The surface this binder covered was a patch of loops and short helical stretches, where acidic side chains lay alongside a lysine, a histidine, a proline and a phenylalanine. It belonged to a gamma-glutamylcyclotransferase AIG2-like domain-containing protein, and the binder was a 68-residue miniprotein with four helices. All structures and binding effects described here were computed, not measured.

Target sequence: MNRLFVYGTLRPNQENAHILEGIGGTWQKGYVNGVVHILDWGPDKGLPAIVLDQAAPKVEGYFFSTEKLTEHWSSLDEFEGMQYQRVKVQVELESGERTDAWIYEMKAA

Starting binder: MSEPERELEELADMDAEEARALVERVMAEVKAGRPYDPAVVKEMARAAQKRGGFSSSEFAELIELVEQ

The predicted pose of the binder on its target:
């Protein structure tokens, strides 16, 4: 599955936008259900991390898609680090369409 | 705790420029013969990259140097 939902620093015009821009792909605005926390410990302290919850409100972000992602998952996983885990999530696109993507969720302690 | 382990903890409170400067100094000290734990130095580089201190290509170069 060559789709990634981003809600933090990987978004367009954010601190790490150059990473996905360097891969190249298509972007669509979308939503996932969850609560975004700010990490208060560890090497990534201060960065946003979502806890997915179907009962929680929508979190706005961006759906990124390209066949090239197959070659980059290992480097993206390394970049995100041990405080995050890559899981599947259902994304609601602005069109109302629902589709699956990967997301970096806060890793359970 | 080693000095790099302490500096890794301090990195969490740094901005991108501060984090980059720290990693560059640690790398220079390692090249000068300072003992280090490669896993700690690699994590410093990753955390600095995530804060915007390094590009992906710069990070790859740092890791290559740490593993020599």
């Amino acid at each position: 599955m060559n789709r990634l939902f981003v809600y933090g620093t990987l978004r367009p015009n954010q601190e790490n936008a150059h990473i996905l821009e360097g891969i190249g792909g298509t972007w669509q605005k979308g939503y996932v259900n969850g609560v975004v926390h700010i990490l208060d410990w560890g090497p990534d302290k201060g960065l946003p991390a979502i806890v997915l919850d179907q009962a929680a409100p929508k979190v706005e972000g961006y759906f990124f898609s390209t066949e090239k992602l197959t070659e980059h998952w290992s480097s993206l996983d390394e970049f995100e680090g041990m405080q995050y885990q890559r899981v599947k999530v259902q994304v609601e696109l602005e069109s109302g369409e629902r589709t699956d993507a990967w997301i970096y969720e806060m890793k359970a302690a | 705790m080693s000095e790099p382990e302490r500096e890794l903890e301090e990195l969490a409170d740094m901005d991108a420029e501060e984090a980059r400067a720290l990693v560059e100094r640690v790398m220079a000290e390692v090249k000068a013969g300072r003992p280090y734990d490669p896993a700690v130095v690699k994590e410093m580089a990753r955390a600095a990259q995530k804060r915007g201190g390094f590009s992906s290509s710069e990070f790859a170069e740092l890791i290559e140097l740490v593993e020599q």

In the starting model, the binder's third helix made most of the contacts, with Ala12 and Asp13 also reaching the target's Lys45. A script chose substitutions in the binder, and each variant was built on and compared with the current lead, the best design up to that point.

For the first variant, with arginine in place of Ala47, tyrosine in place of Arg51 and lysine in place of Phe59, predicted binding was worse, and the starting design stayed. Arg51 had hydrogen-bonded to the backbone of the target's Pro43 and Lys45, while Ala47 had grazed its Pro43 and Asp44. A long arginine may have crowded that loop, but the variant could not be placed reliably enough to tell.

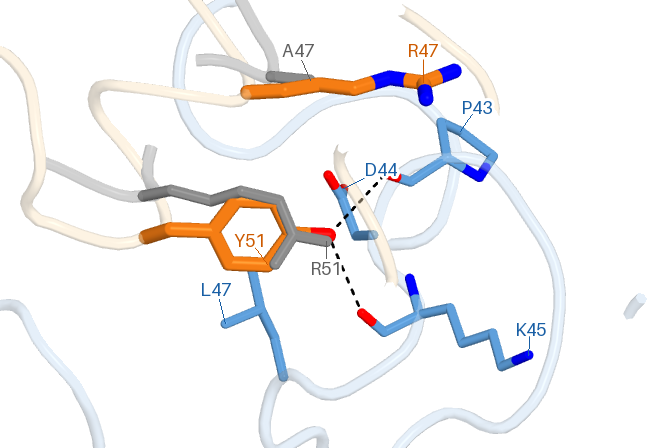
Tyrosine in place of Arg51 and arginine in place of Ala47, with old side chains gray, new ones orange, and the target's Pro43, Asp44, Lys45 and Leu47 blue. Only one of the repeated predictions is pictured each time, with dashes for its possible hydrogen bonds; the text follows the consensus of the predictions, so the two can differ.

The variant with glycine in place of Ala32 and arginine in place of Gln49 far outperformed the starting design in the predictions and became the current lead. Position 32 had no lasting contact either way. Arg49 rested against the target's Phe79, as the glutamine had, and the binder's Glu43 gained packing against the target's Pro43. Arginine plausibly suited an aromatic ring flanked by glutamates, though its effect was not separated from the glycine's.

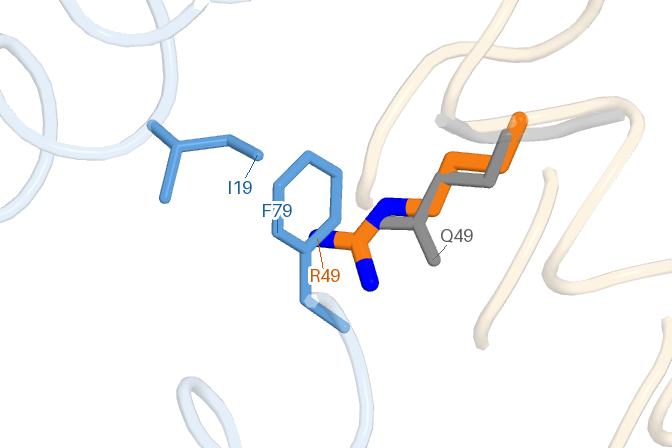
Arginine in place of Gln49, beside the target's Ile19 and Phe79.

The computed verdict on proline in place of Ala16 and lysine in place of Tyr36 was reduced binding, so the pair was dropped. Neither position engaged the target before or after, and the contacts offered no explanation.

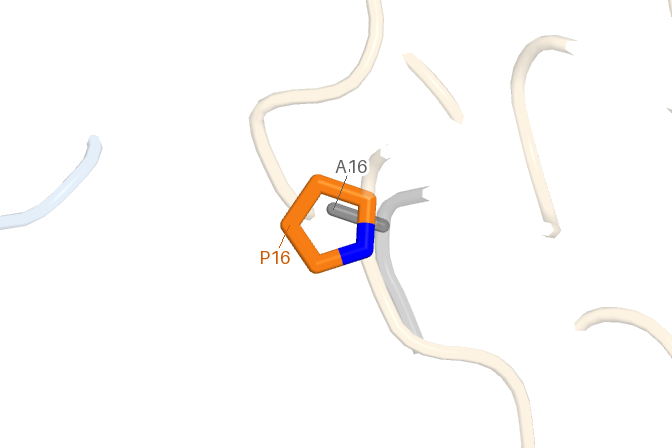
Proline in place of Ala16, with no target residue near enough to show.

With alanine in place of Leu8, glutamate in place of Arg51 and alanine in place of Ser56, the complex was predicted to be far less stable, and the current lead stood. Leu8 had only brushed the target's Pro43, and Ser56 its His18 and Ile19. No dependable binding position emerged. One suspect was the charge reversal at position 51, which would put a carboxylate near the target's Asp44 and neighboring backbone oxygens.

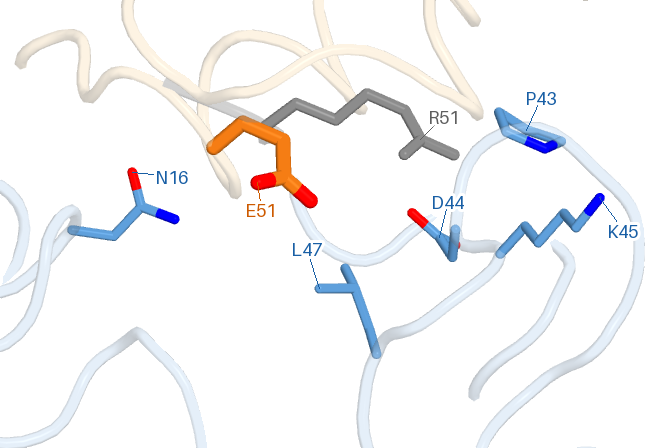
Glutamate in place of Arg51, near the target's Asn16, Pro43, Asp44, Lys45 and Leu47.

Valine in place of Arg46, glutamate in place of Lys50 and tryptophan in place of Arg51 gave a variant expected to bind far more loosely, and it was discarded. Arg46 had formed a salt bridge with the target's Asp44 and hydrogen bonds to the backbone of its Phe79 and Glu80. Lys50 had paired with both Asp44 and Glu80 on the target. Stripping positive charge from this acidic site probably explained why the variant found no convincing fit.

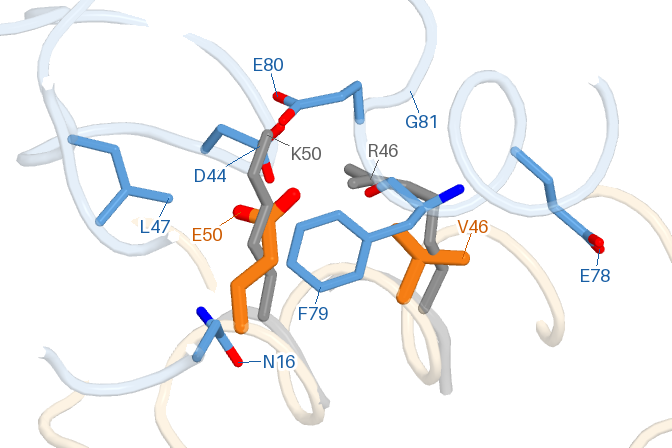
Glutamate in place of Lys50 and valine in place of Arg46, laid onto the earlier design's pose near the target's Asp44, Phe79 and Glu80.

When a variant with lysine in place of Leu8 and glutamate in place of Arg49 was set against the current lead, its predicted binding was far inferior, and it was not kept. Leu8 had been at the fringe of the target's Pro43, while Arg49 had lain against its Phe79. The new arrangement was uncertain, but glutamate at position 49 may have been repelled by the target's Glu78 and Glu80.

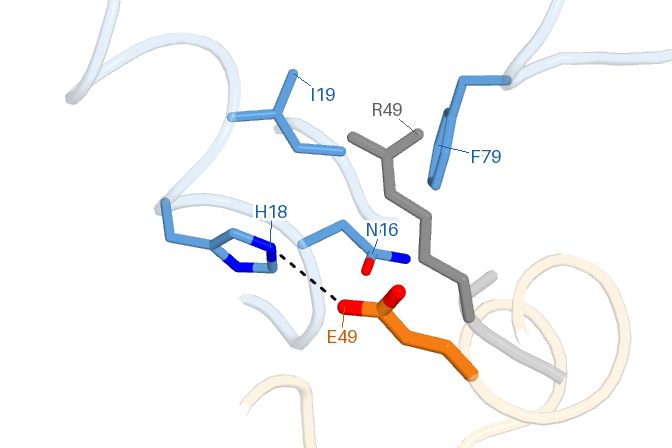
Glutamate in place of Arg49, with the target's Asn16, His18, Ile19 and Phe79.

For the variant with lysine in place of Arg51, leucine in place of Phe54, aspartate in place of Ser56 and histidine in place of Phe59, modelled binding was better, and all four substitutions were carried forward. Asp56 hydrogen-bonded to the target's His18, which the serine had merely skimmed, and the binder's Leu8 and Ala47 settled against the target's Pro43. Leu54 and His59 made no consistent contact.

Lys51 kept the positive charge but gave up arginine's hydrogen bonds to the target backbone, so those bonds appeared dispensable. A carboxylate is a good partner for a histidine ring, making Asp56 a reasonable but unproven source of the gain.

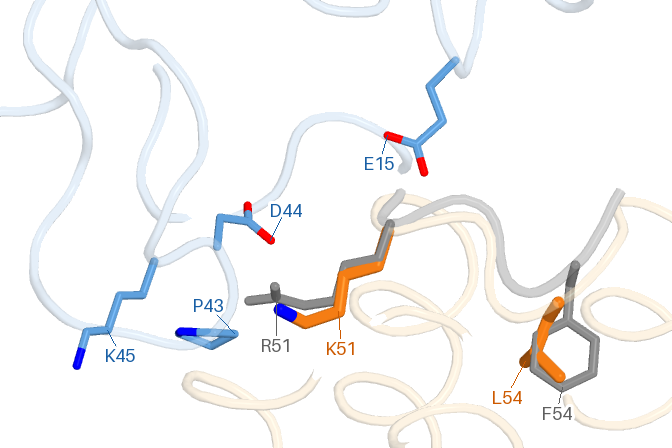
Lysine in place of Arg51 and leucine in place of Phe54, with the target's Glu15, Pro43, Asp44 and Lys45.

The combination of valine in place of Ala21, isoleucine in place of Val30 and glycine in place of Ala45 outperformed the current lead in the calculations and replaced it. None of these positions held a contact with the target before or after, and the binder's Leu8 lost its packing against the target's Pro43. The contacts did not account for the gain, which may have come from how the binder's own helices fitted together.

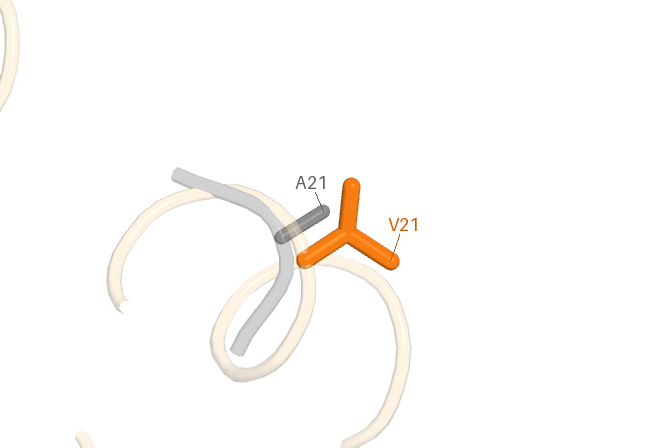
Valine in place of Ala21, with no target residue in range.

The verdict on isoleucine in place of Asp13, glutamate in place of Arg46 and valine in place of Asp56 was sharply reduced predicted binding, leaving the current lead unchanged. The substitutions removed the side chains that had formed salt bridges with the target's Lys45 and Asp44 and a hydrogen bond with its His18. No trustworthy model of the complex resulted. Glu46 would also have faced an acidic surface, but the blame could not be divided.

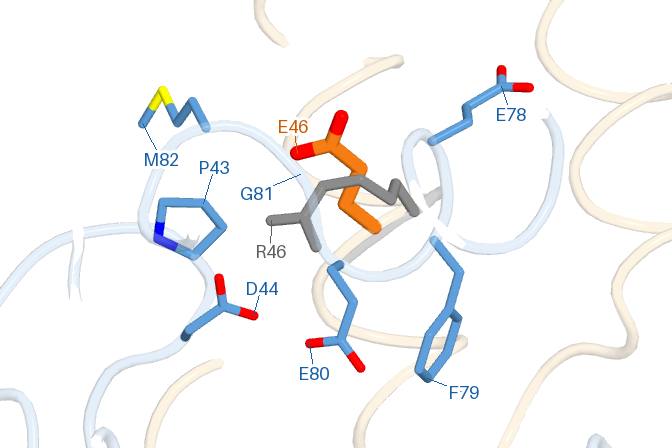
Glutamate in place of Arg46, near the target's Pro43, Asp44 and Glu78 through Met82.

With glutamate in place of Asp13 and histidine in place of Ala47, the modelled complex was much less stable, and neither substitution was kept. Asp13 had paired with the target's Lys45, and Ala47 had sat against its Pro43. The variant's placement was unresolved. Because glutamate preserved the charge, a bulky ring where a methyl group had fitted seemed the likelier problem, although the longer acid could also have mattered.

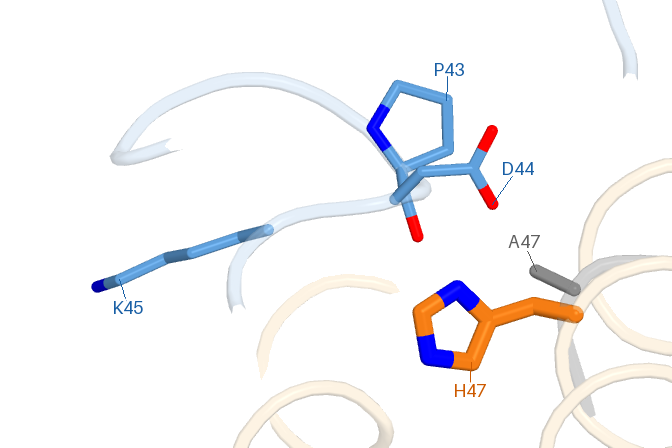
Histidine in place of Ala47, beside the target's Pro43, Asp44 and Lys45.

Threonine in place of Ser2, aspartate in place of Pro4 and proline in place of Ala16 produced a variant predicted to bind more tightly, and it became the current lead. These positions had no regular contact with the target in either design, so the interface did not explain the result. Proline at position 16 had earlier appeared in a losing variant, a reminder that the outcome for a group need not apply to each member.

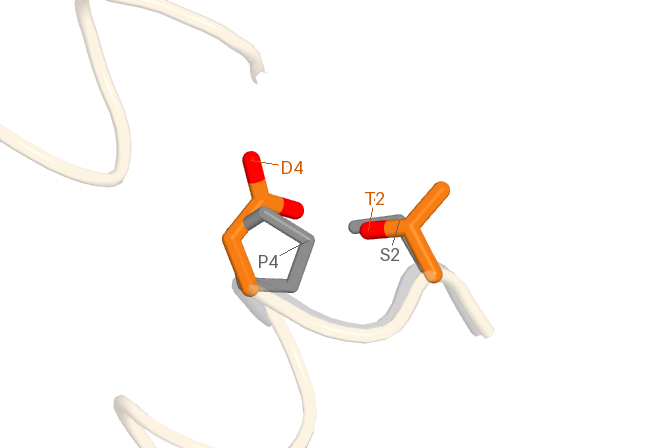
Threonine in place of Ser2 and aspartate in place of Pro4, too far from the target for any of its residues to appear.

A variant with tryptophan in place of Ala12, glutamine in place of Arg46, tryptophan in place of Ala47 and glutamine in place of Arg49 was compared with the current lead, and its computed binding was far inferior. It had no well-defined position on the target and was set aside. The alanines had fitted against the target's Lys45 and Pro43, where tryptophans may have been too large. Both arginines had touched its Phe79, and neutral glutamine could not reproduce Arg46's salt bridge to the target's Asp44.

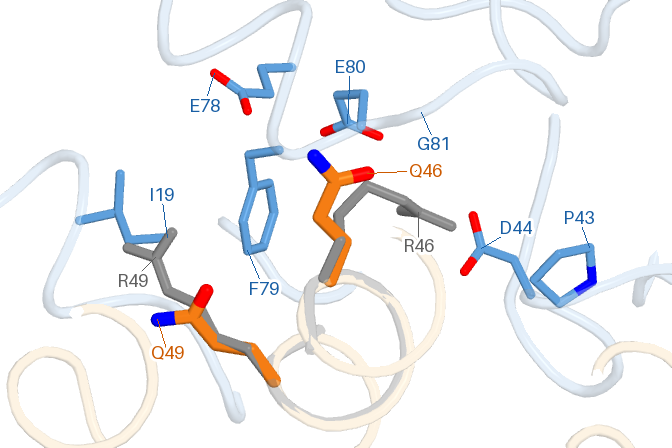
Glutamine in place of both Arg46 and Arg49, overlaid on the earlier design's pose near the target's Ile19, Asp44, Phe79 and Glu80.

For the variant with tryptophan in place of Ala12, leucine in place of Arg46 and leucine in place of Asp56, predicted binding was far worse, and the current lead held. Leucine side chains could supply neither Arg46's polar contacts with the target's Asp44, Phe79 and Glu80 nor Asp56's hydrogen bond to its His18. With no reliable structure to inspect, a fair inference was that hydrophobic bulk made a poor replacement for those interactions.

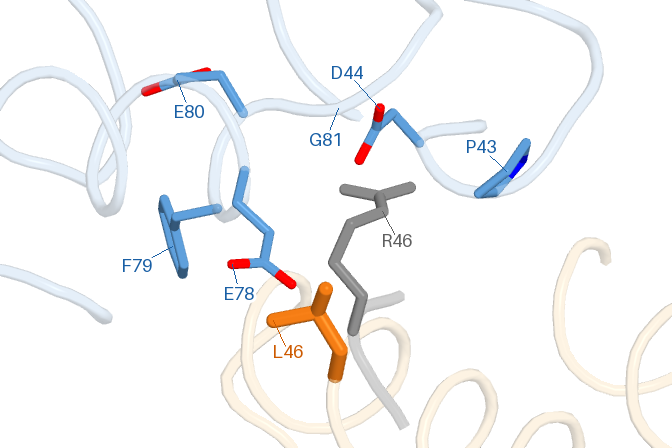
Leucine in place of Arg46, with the target's Pro43, Asp44 and Glu78 through Gly81.

The set of lysine in place of Glu24, lysine in place of Met27 and valine in place of Ile30 roughly matched the current lead in predicted binding and was not adopted. These second-helix positions stayed off the interface, though the binder's Lys50 picked up packing against the target's Asp44. Positive charge added away from the acidic patch seemed to offer little.

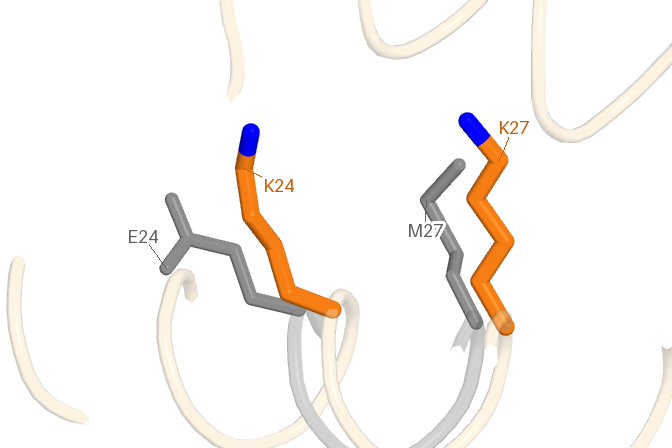
Lysine in place of both Glu24 and Met27, with no target residue close by.

The computed verdict on tyrosine in place of Ala12, valine in place of Glu43 and histidine in place of Ala47 was greatly reduced binding, and the variant was rejected. Tyr12 lay against the target's Pro43 as well as its Lys45, and Val43 kept the contact with that proline. His47 hydrogen-bonded to the proline's backbone and pressed on the target's Asp44 and Leu47.

Elsewhere, however, the binder's Asp13 lost its salt bridge to the target's Lys45, and Arg46 lost its packing against the target's Phe79 and Gly81. The larger side chains may have won local contacts by shifting the binder away from more valuable ones.

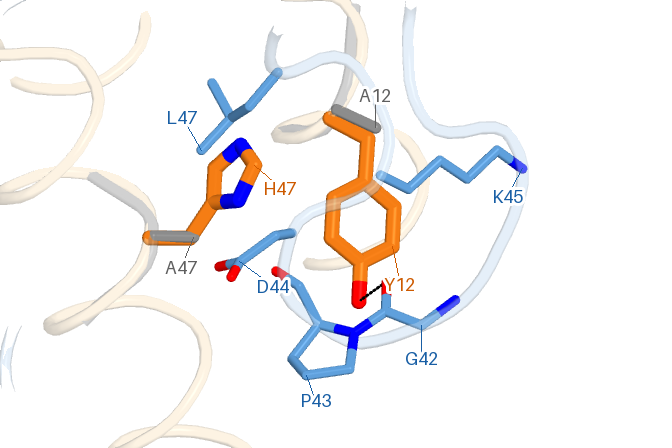
Tyrosine in place of Ala12 and histidine in place of Ala47, with the old binder laid onto the new pose beside the target's Gly42 through Lys45 and Leu47.

With lysine in place of Ala12, isoleucine in place of Ala47 and glutamate in place of Lys50, the complex was computed to be far less stable, so the current lead remained. The binding geometry was unclear, but each substitution had a plausible cost. Lys12 would sit beside the target's like-charged Lys45, Ile47 would add bulk against its Pro43, and Glu50 would face its Asp44 and Glu80, formerly the lysine's salt-bridge partners.

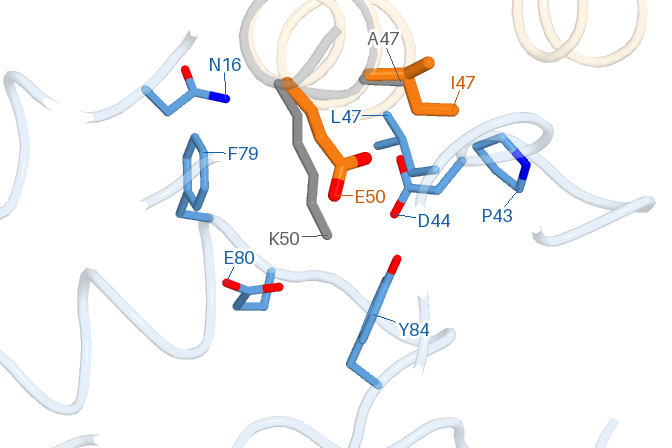
Glutamate in place of Lys50 and isoleucine in place of Ala47, superimposed on the earlier design's pose near the target's Asn16, Pro43, Asp44 and Glu80.

Aspartate in place of Glu43, isoleucine in place of Lys50 and asparagine in place of Asp56 were together predicted to loosen binding greatly, and none was retained. Glu43 had leaned on the target's Pro43, and Asp56 had bonded to its His18. Their replacements were fairly conservative, whereas isoleucine lacked the reach and charge that had linked Lys50 to the target's Asp44 and Glu80. That loss was the likeliest cause, though the variant could not be positioned with any certainty.

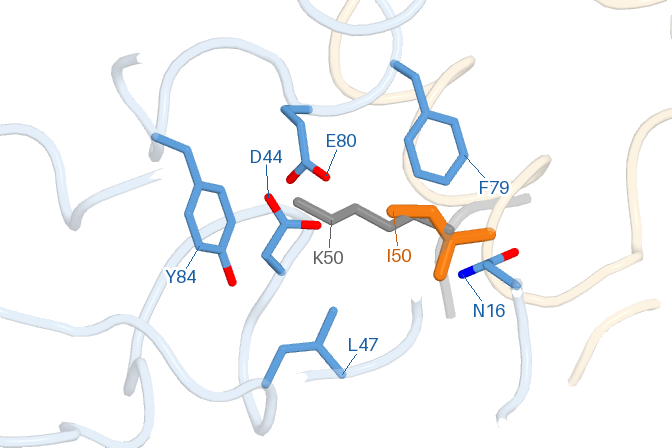
Isoleucine in place of Lys50, among the target's Asn16, Asp44, Leu47, Phe79, Glu80 and Tyr84.

When a variant with leucine in place of Glu24, proline in place of Val40 and valine in place of Ile63 was weighed against the current lead, its predicted binding was about the same, and it was not taken forward. Consistent with that, neither the old nor the new residues kept up any contact with the target.

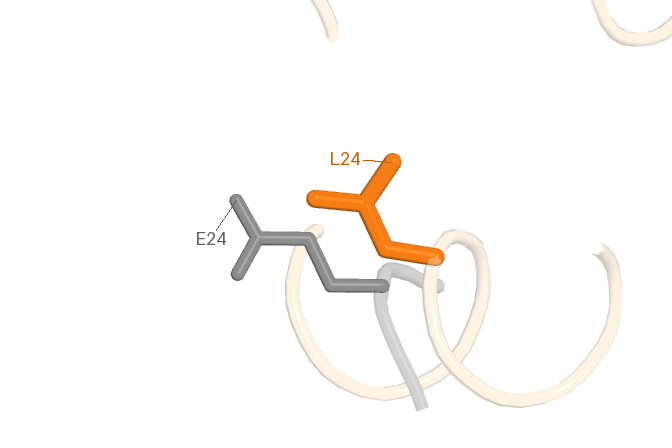
Leucine in place of Glu24, with no target residue near enough to draw.

The best design overall was therefore the one that added Thr2, Asp4 and Pro16. It also carried Gly32 and Arg49, then Lys51, Leu54, Asp56 and His59, and then Val21, Ile30 and Gly45 from the earlier gains. Its predicted binding was far better than the starting design's, and its interface was modelled with confidence.

Final binder: MTEDERELEELADMDPEEARVLVERVMAEIKGGRPYDPAVVKEMGRAARKKGGLSDSEHAELIELVEQ

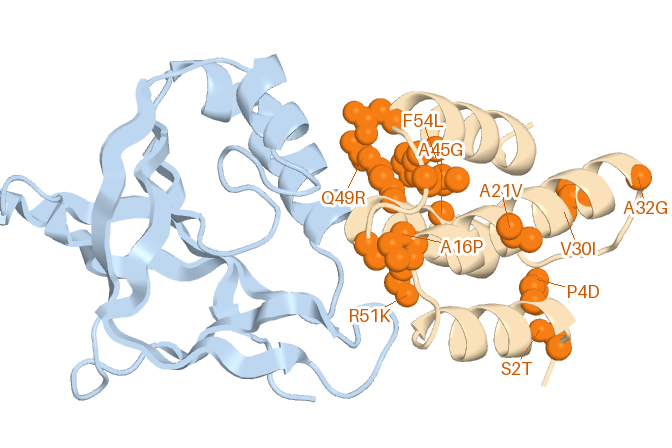
The whole final complex, with the target pale blue, the binder pale orange and the side chains that differ from the start as orange spheres.

Against this target, the predictions favored long, positively charged side chains on the binder's third helix. Arg46 and Lys50 formed the center of the interface, both pairing with the target's Asp44 and packing against its Phe79, while Lys50 also reached its Glu80, Asn16 and Leu47. Every variant that replaced either fared far worse, although always with other substitutions present. Arginine was also favored at binder position 49, against the target's Phe79, and position 51 tolerated lysine as well as arginine.

Around that center, the favored design had aspartates at binder positions 13 and 56 to meet the target's Lys45 and His18, and Glu43 resting on the target's Pro43. Small alanines at binder positions 12 and 47 lay against the target's Lys45 and Pro43. The predictions argued against enlarging those alanines, putting acids at binder positions 46, 49, 50 or 51, or trading the central salt bridges for hydrophobic bulk.